Editing a minibinder against a DUF4304 domain-containing protein

The target is a DUF4304 domain-containing protein from Flavobacteriaceae.

Target sequence: MPCYKEFPEQVKNLSSEFMDDNKLSLSEIKNDYYVRFSSNDWNVVFLCEYGAIEVNLINIKDGYQYELSSIFEDLKPESNMIQEFAKNAWSSEDSIEFWIEVLTEFYPFFIKQYKNLKEQISKHRTRSYLLIEFALKNGSKSLKSEFTWSNDNWIEKASKEYIKKKN

Starting binder sequence: DLLKLAEKLLDLFKDIAEEGSSEAKKYYRKIIQYKNYKKNEAKENGEEFDEEAAEKQIEKMVKKKLESLEKKLEKAKKQ

Every structure and outcome here is a computed prediction, with nothing measured in a laboratory.

Step 1. The edits are Y37D and K65M. Binder Tyr37, in helix 2, rests against target Gly51, while Lys65, in helix 3, grazes target Glu67. Predicted affinity falls, and the starting design remains the baseline. The variant cannot be placed reliably on the target. Trading an aromatic ring for a short acid may cost packing, but either edit could be responsible.

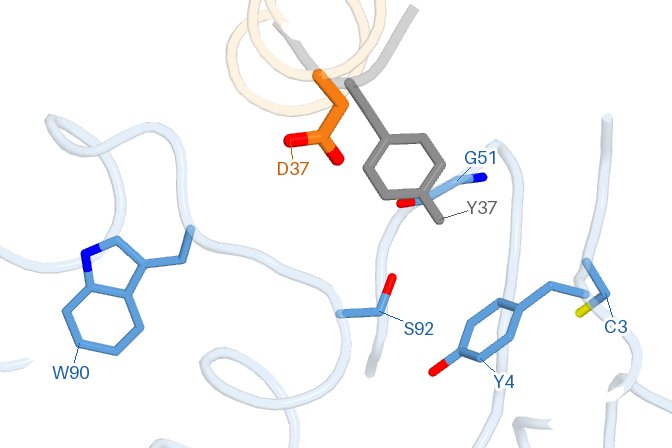
Y37D near target Tyr4, Gly51 and Trp90, with the old side chain gray, the new one orange and target residues blue. Here and below, any dashes link polar atoms that lie close in one sampled model; the text goes by what most predictions agree on, which may be fewer bonds.

Step 2. E19Q is paired with K30R. In binder helix 1, Glu19 touches target Leu131, Leu143 and Lys144 and makes a backbone hydrogen bond to Arg127. In helix 2, Lys30 forms a salt bridge with target Glu54. Predicted affinity rises, and both edits enter the baseline. Arg30 keeps the bridge, and Gln19 keeps all but the Lys144 contact. The binder also shifts, bringing its Tyr37 to target Met1 and its Leu69 to Glu133. A neutral residue may suit the target's two leucines better, although neither edit is tested alone.

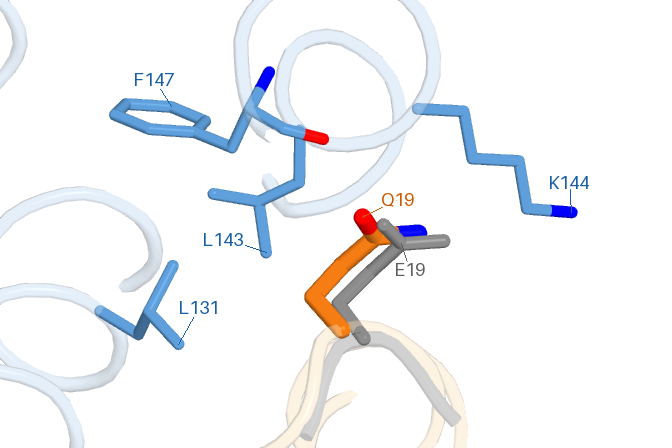
E19Q beside target Leu131, Leu143, Lys144 and Phe147.

Step 3. This step combines I16F and S22A. Ile16, in binder helix 1, nestles among target Leu131, Ile132, Ala135 and Leu143. Ser22, at the start of helix 2, touches target Ser70 and hydrogen-bonds to Asp74 and Ser128. The pair sends predicted affinity sharply down and is discarded. No dependable binding geometry emerges. Phenylalanine may crowd the hydrophobic patch, and alanine lacks serine's hydroxyl, so either could hurt.

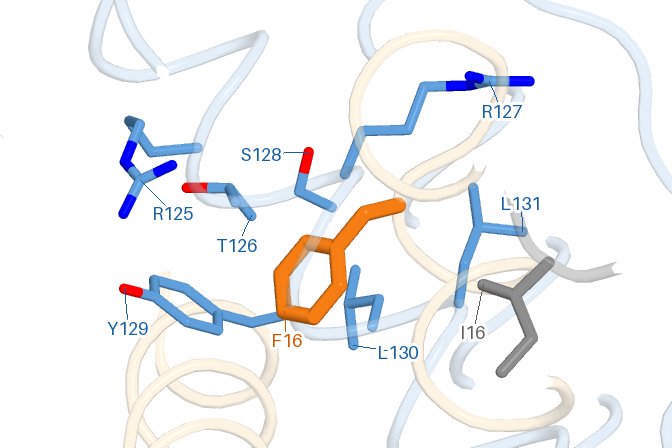
I16F, with the variant overlaid on the baseline's pose, beside target residues Arg125 through Leu131.

Step 4. S22E alone replaces the same binder serine, the hydrogen-bonding partner of target Asp74 and Ser128. Predicted affinity falls steeply, so Ser22 stays. The modelled complex is uncertain, but glutamate is probably too long for the site and would bring negative charge close to target Asp74.

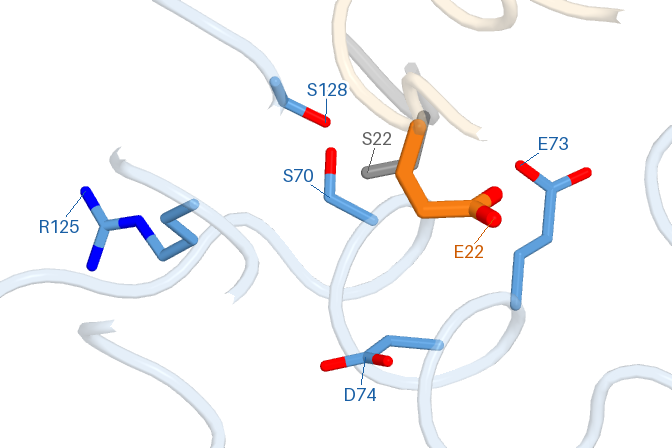
S22E among target Ser70, Glu73, Asp74, Arg125 and Ser128.

Step 5. Q33G and L66Q are made together. Binder Gln33, in helix 2, lies against target Trp90, and Leu66, in helix 3, against target Leu136. There is a large fall in predicted affinity, and neither edit is kept. The variant has no trustworthy placement. Glycine may weaken the helix, or glutamine may spoil a hydrophobic contact, and this step cannot separate the two.

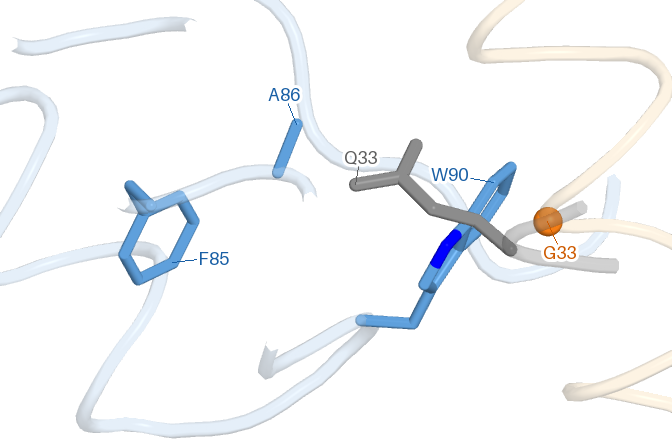
Q33G near target Phe85, Ala86 and Trp90.

Step 6. A24E and Y37Q both alter binder helix 2. Ala24 touches target Ile132, while Tyr37 contacts target Met1 and Trp90 and hydrogen-bonds to the Met1 backbone. Predicted affinity falls far below the baseline, which stands. The new contacts cannot be read with confidence. A charge beside the target's isoleucine and the loss of the tyrosine ring are both plausible costs.

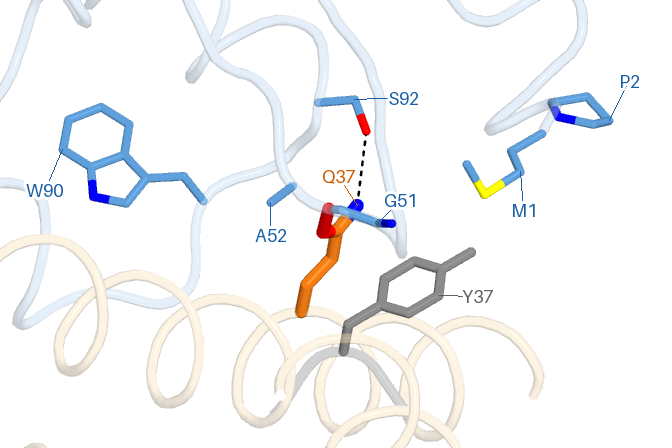
Y37Q near target Met1, Gly51, Ala52 and Trp90.

Step 7. Q19A shortens binder Gln19, which leans on target Leu131 and Leu143 and has a backbone hydrogen bond to Arg127. Predicted affinity rises, and Ala19 is carried forward. Alanine touches both leucines without that hydrogen bond. Elsewhere, binder Asp15 gains a salt bridge to target Lys144, and a few contacts lapse. A small nonpolar side chain seems sufficient here, perhaps because it avoids burying a polar group against leucine.

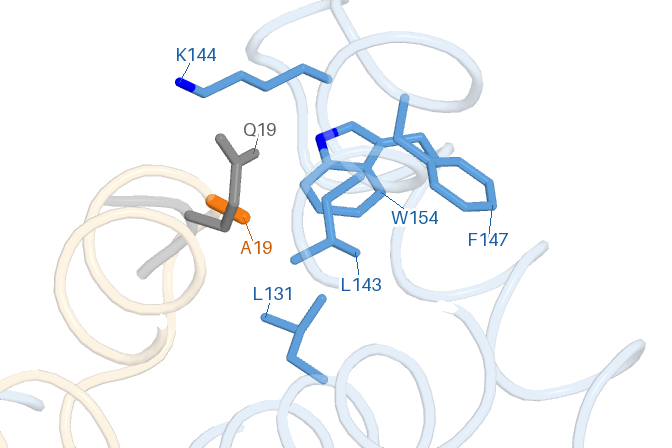
Q19A beside target Leu131, Leu143, Lys144, Phe147 and Trp154.

Step 8. S21N changes the loop between binder helices 1 and 2. Ser21 hydrogen-bonds to the backbone of target Ser128 and fits against Ser128 and Leu131. The result is a steep fall in predicted affinity, and the serine is retained. No reliable pose is found. The short hydroxyl probably reaches the target backbone at a spacing that the larger amide cannot match.

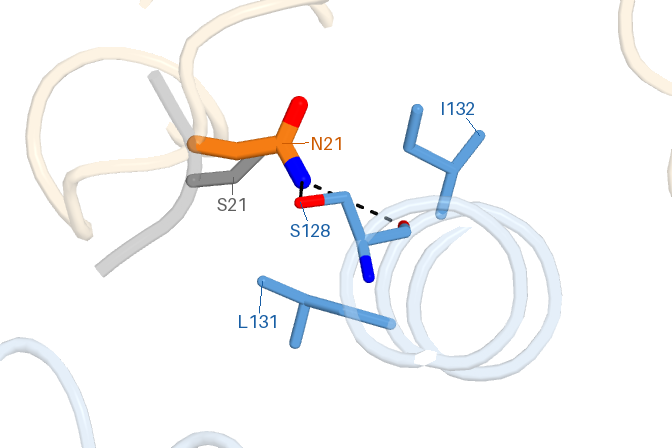
S21N beside target Ser128, Leu131 and Ile132.

Step 9. S21N now comes with K25R. Binder Ser21 holds the target's Ser128 backbone, whereas Lys25, in helix 2, only brushes target Glu73 and Gln83. Predicted affinity again falls sharply, leaving the baseline as it is. The binder's placement is unclear. Since S21N alone causes a large loss, little can be learned about arginine.

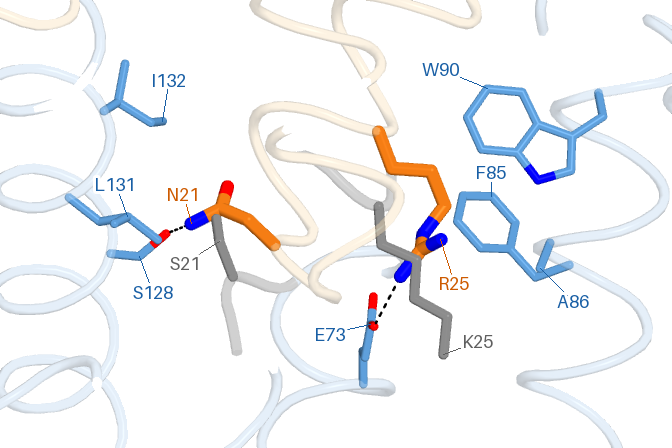
S21N and K25R with target residues including Glu73, Ala86, Ser128 and Leu131.

Step 10. A24M enlarges the helix 2 alanine that meets target Ile132. Predicted affinity falls by a wide margin, so Ala24 remains. The model gives no firm arrangement, but crowding is a likely cause. Methionine is hydrophobic yet fares badly, as does the variant carrying glutamate here, which suggests a limit on size.

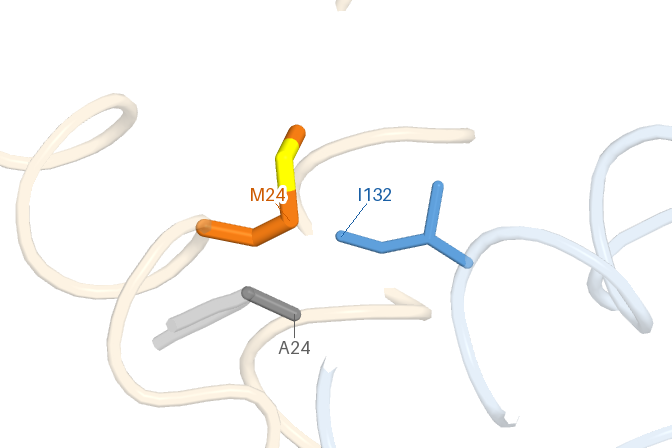
A24M beside target Ile132.

Step 11. L73I swaps isomers in binder helix 3, where Leu73 sits against target Thr126, Tyr129 and Leu130. A large fall in predicted affinity follows, and leucine is kept. Ile73 still touches target Tyr129 but exchanges Thr126 and Leu130 for Glu133, and binder Asp15 loses its bridge to target Lys144. Branching nearer the backbone may fit this surface poorly, even though the side chain remains hydrophobic.

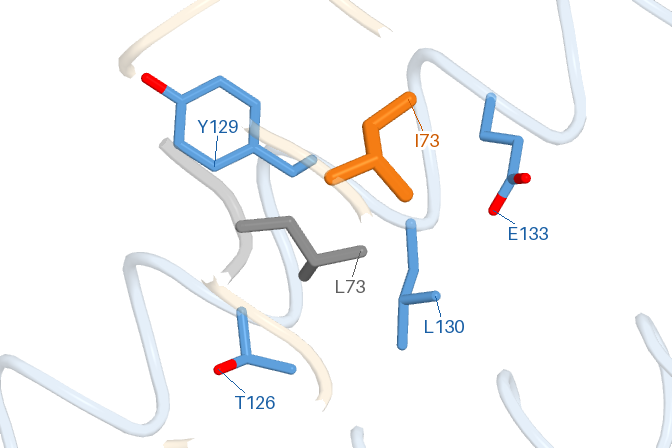
L73I among target Thr126, Tyr129, Leu130 and Glu133.

Step 12. The edits are R29N and A76H. Arg29, in binder helix 2, hydrogen-bonds to target Ser69 and lies along Ile82 and Ala86. Ala76, in helix 3, touches target Arg125 and Tyr129, with a backbone hydrogen bond to Ser122. Predicted affinity falls, and both edits are dropped. Asn29 keeps target Ile82 and bonds to Gln83, but loses Ser69 and Ala86. Binder His76 keeps its packing and bonds to target Thr126 instead of Ser122. The new bonds may not repay the old ones, though the loss cannot be assigned to one edit.

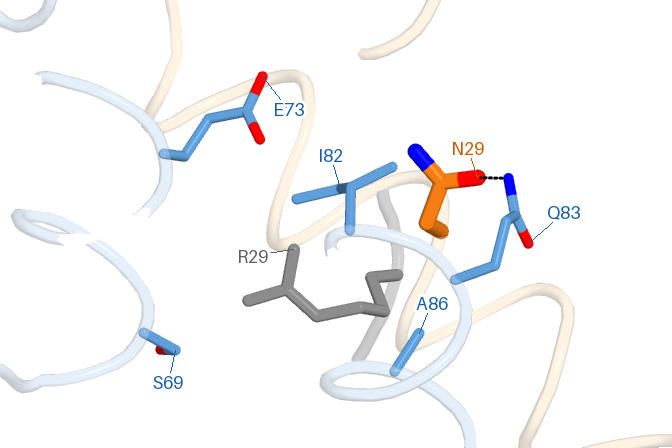
R29N near target Ser69, Glu73, Ile82, Gln83 and Ala86.

Step 13. L69N puts an amide in binder helix 3, where Leu69 contacts target Tyr129, Ile132 and Glu133. Predicted affinity rises, making this variant the baseline. Asn69 keeps those neighbours and adds hydrogen bonds to target Glu133 and the Tyr129 backbone. Binder Tyr27 now reaches target Ile132 and binder Gln79 bonds to target Tyr66, although binder Glu70 approaches the like-charged target Glu133. The amide probably helps by satisfying polar groups that leucine can only cover.

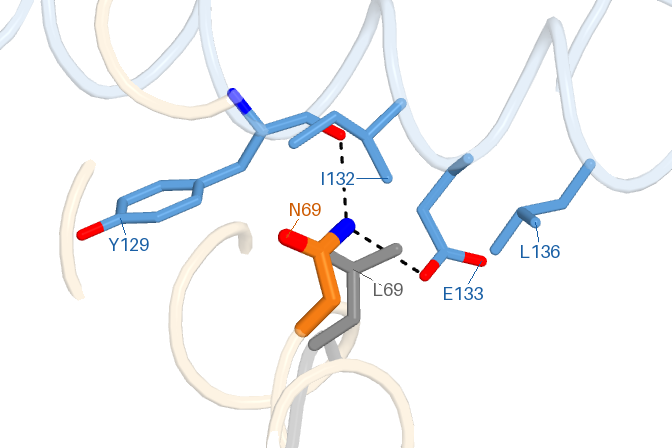
L69N among target Tyr129, Ile132, Glu133 and Leu136.

Step 14. S68E replaces a helix 3 serine that has no persistent contact with the target. Predicted affinity is essentially unchanged, and the edit is not adopted. Glu68 also finds no lasting partner, consistent with a position outside the interface.

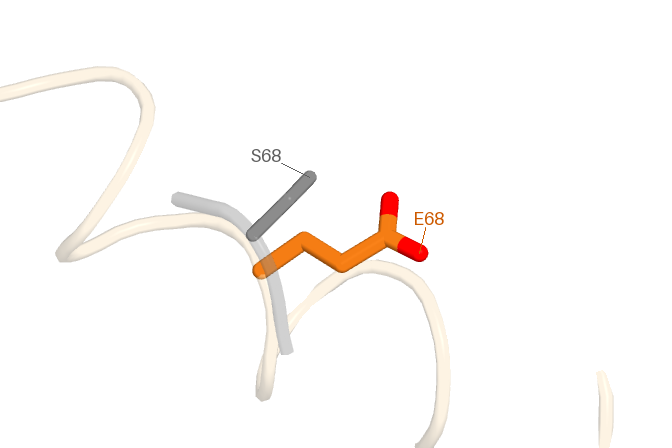
S68E, with no target residue near enough to draw.

Step 15. K25Y places a ring in binder helix 2, where Lys25 skims target Glu73 and Gln83. Predicted affinity holds about level, so the baseline keeps lysine. Tyr25 settles against target Glu73, Ile82 and Gln83, and binder Arg29 gains a salt bridge to target Glu54. These added contacts do not explain the flat result.

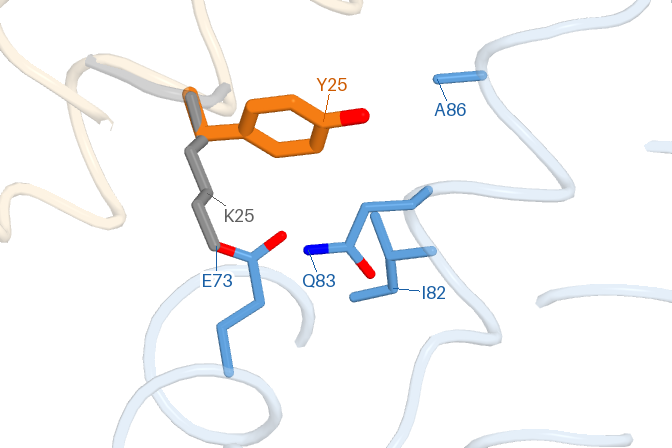
K25Y beside target Glu73, Ile82, Gln83 and Ala86.

Step 16. Q57Y alters the helix 3 glutamine resting on target Tyr50. Little changes in predicted affinity, and Gln57 stays. Tyr57 preserves that contact and adds a hydrogen bond to target Glu49, which may be worth no more than the bonds to water it replaces.

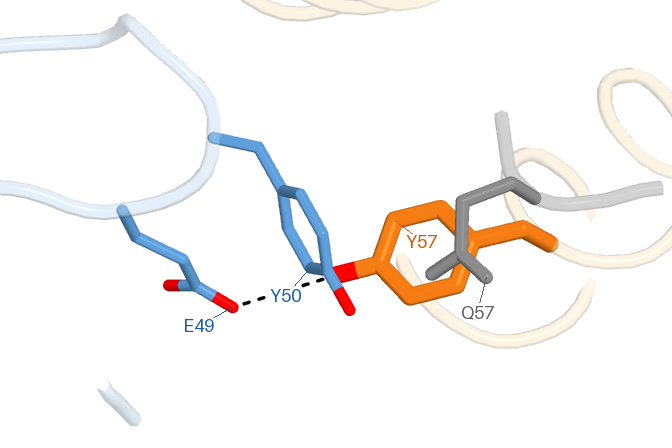
Q57Y beside target Glu49 and Tyr50.

Step 17. S21N and L73I are combined. Binder Ser21 bonds to the target's Ser128 backbone and touches Leu131, while binder Leu73 meets target Thr126, Tyr129 and Leu130. Predicted affinity falls heavily, and the baseline stands. Asn21 bonds to target Ser128, but no longer to its backbone, and Ile73 trades target Thr126 for Tyr162. Binder Ala19 loses both target leucines, and binder Ser22 loses its backbone bond to target Ser128. Each edit is costly alone on an earlier baseline, so both probably contribute.

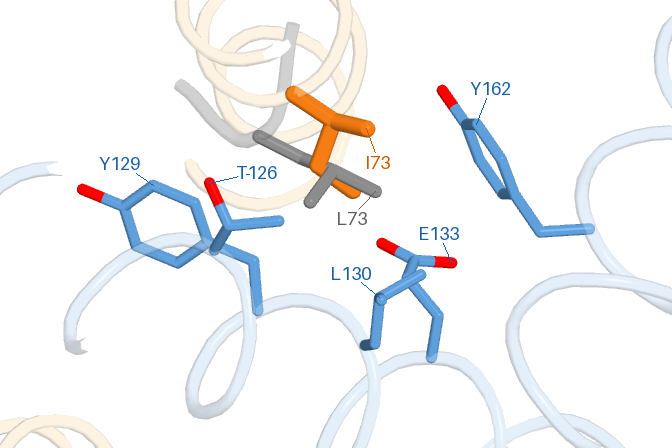
L73I among target Thr126, Tyr129, Leu130, Glu133 and Tyr162.

The best design is the one from step 13, carrying E19A, K30R and L69N relative to the start. Its predicted affinity is far higher than the starting design's, and its interface is modelled with confidence.

Final binder sequence: DLLKLAEKLLDLFKDIAEAGSSEAKKYYRRIIQYKNYKKNEAKENGEEFDEEAAEKQIEKMVKKKLESNEKKLEKAKKQ

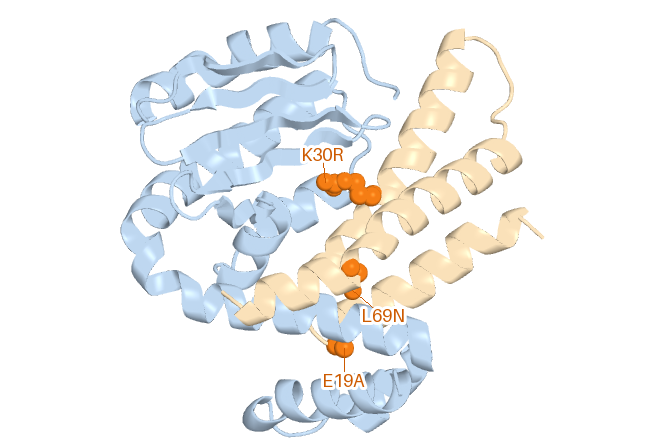
The final complex, with the target pale blue, the binder pale orange and side chains that differ from the start as orange spheres.

The predictions favor a binder that fits closely around the target helix running from Arg125 to Leu136. On the binder, this means small hydroxyl side chains at Ser21 and Ser22, small nonpolar ones at positions 19 and 24, leucine at 73 and a hydrogen-bonding asparagine at 69. Binder Ile16 and Leu66 supply hydrophobic packing, Arg29 reaches target Ser69, Arg30 pairs with target Glu54, and Tyr37 covers target Tyr50 and Gly51, though these positions are tested only in paired edits.

The predictions disfavor larger residues at binder positions 21, 22 and 24, and isoleucine at 73. Tyrosine at 25 or 57 and glutamate at 68 are tolerated without a predicted gain, so extra contacts at the edges appear to matter less than shape and hydrogen bonding along that target helix.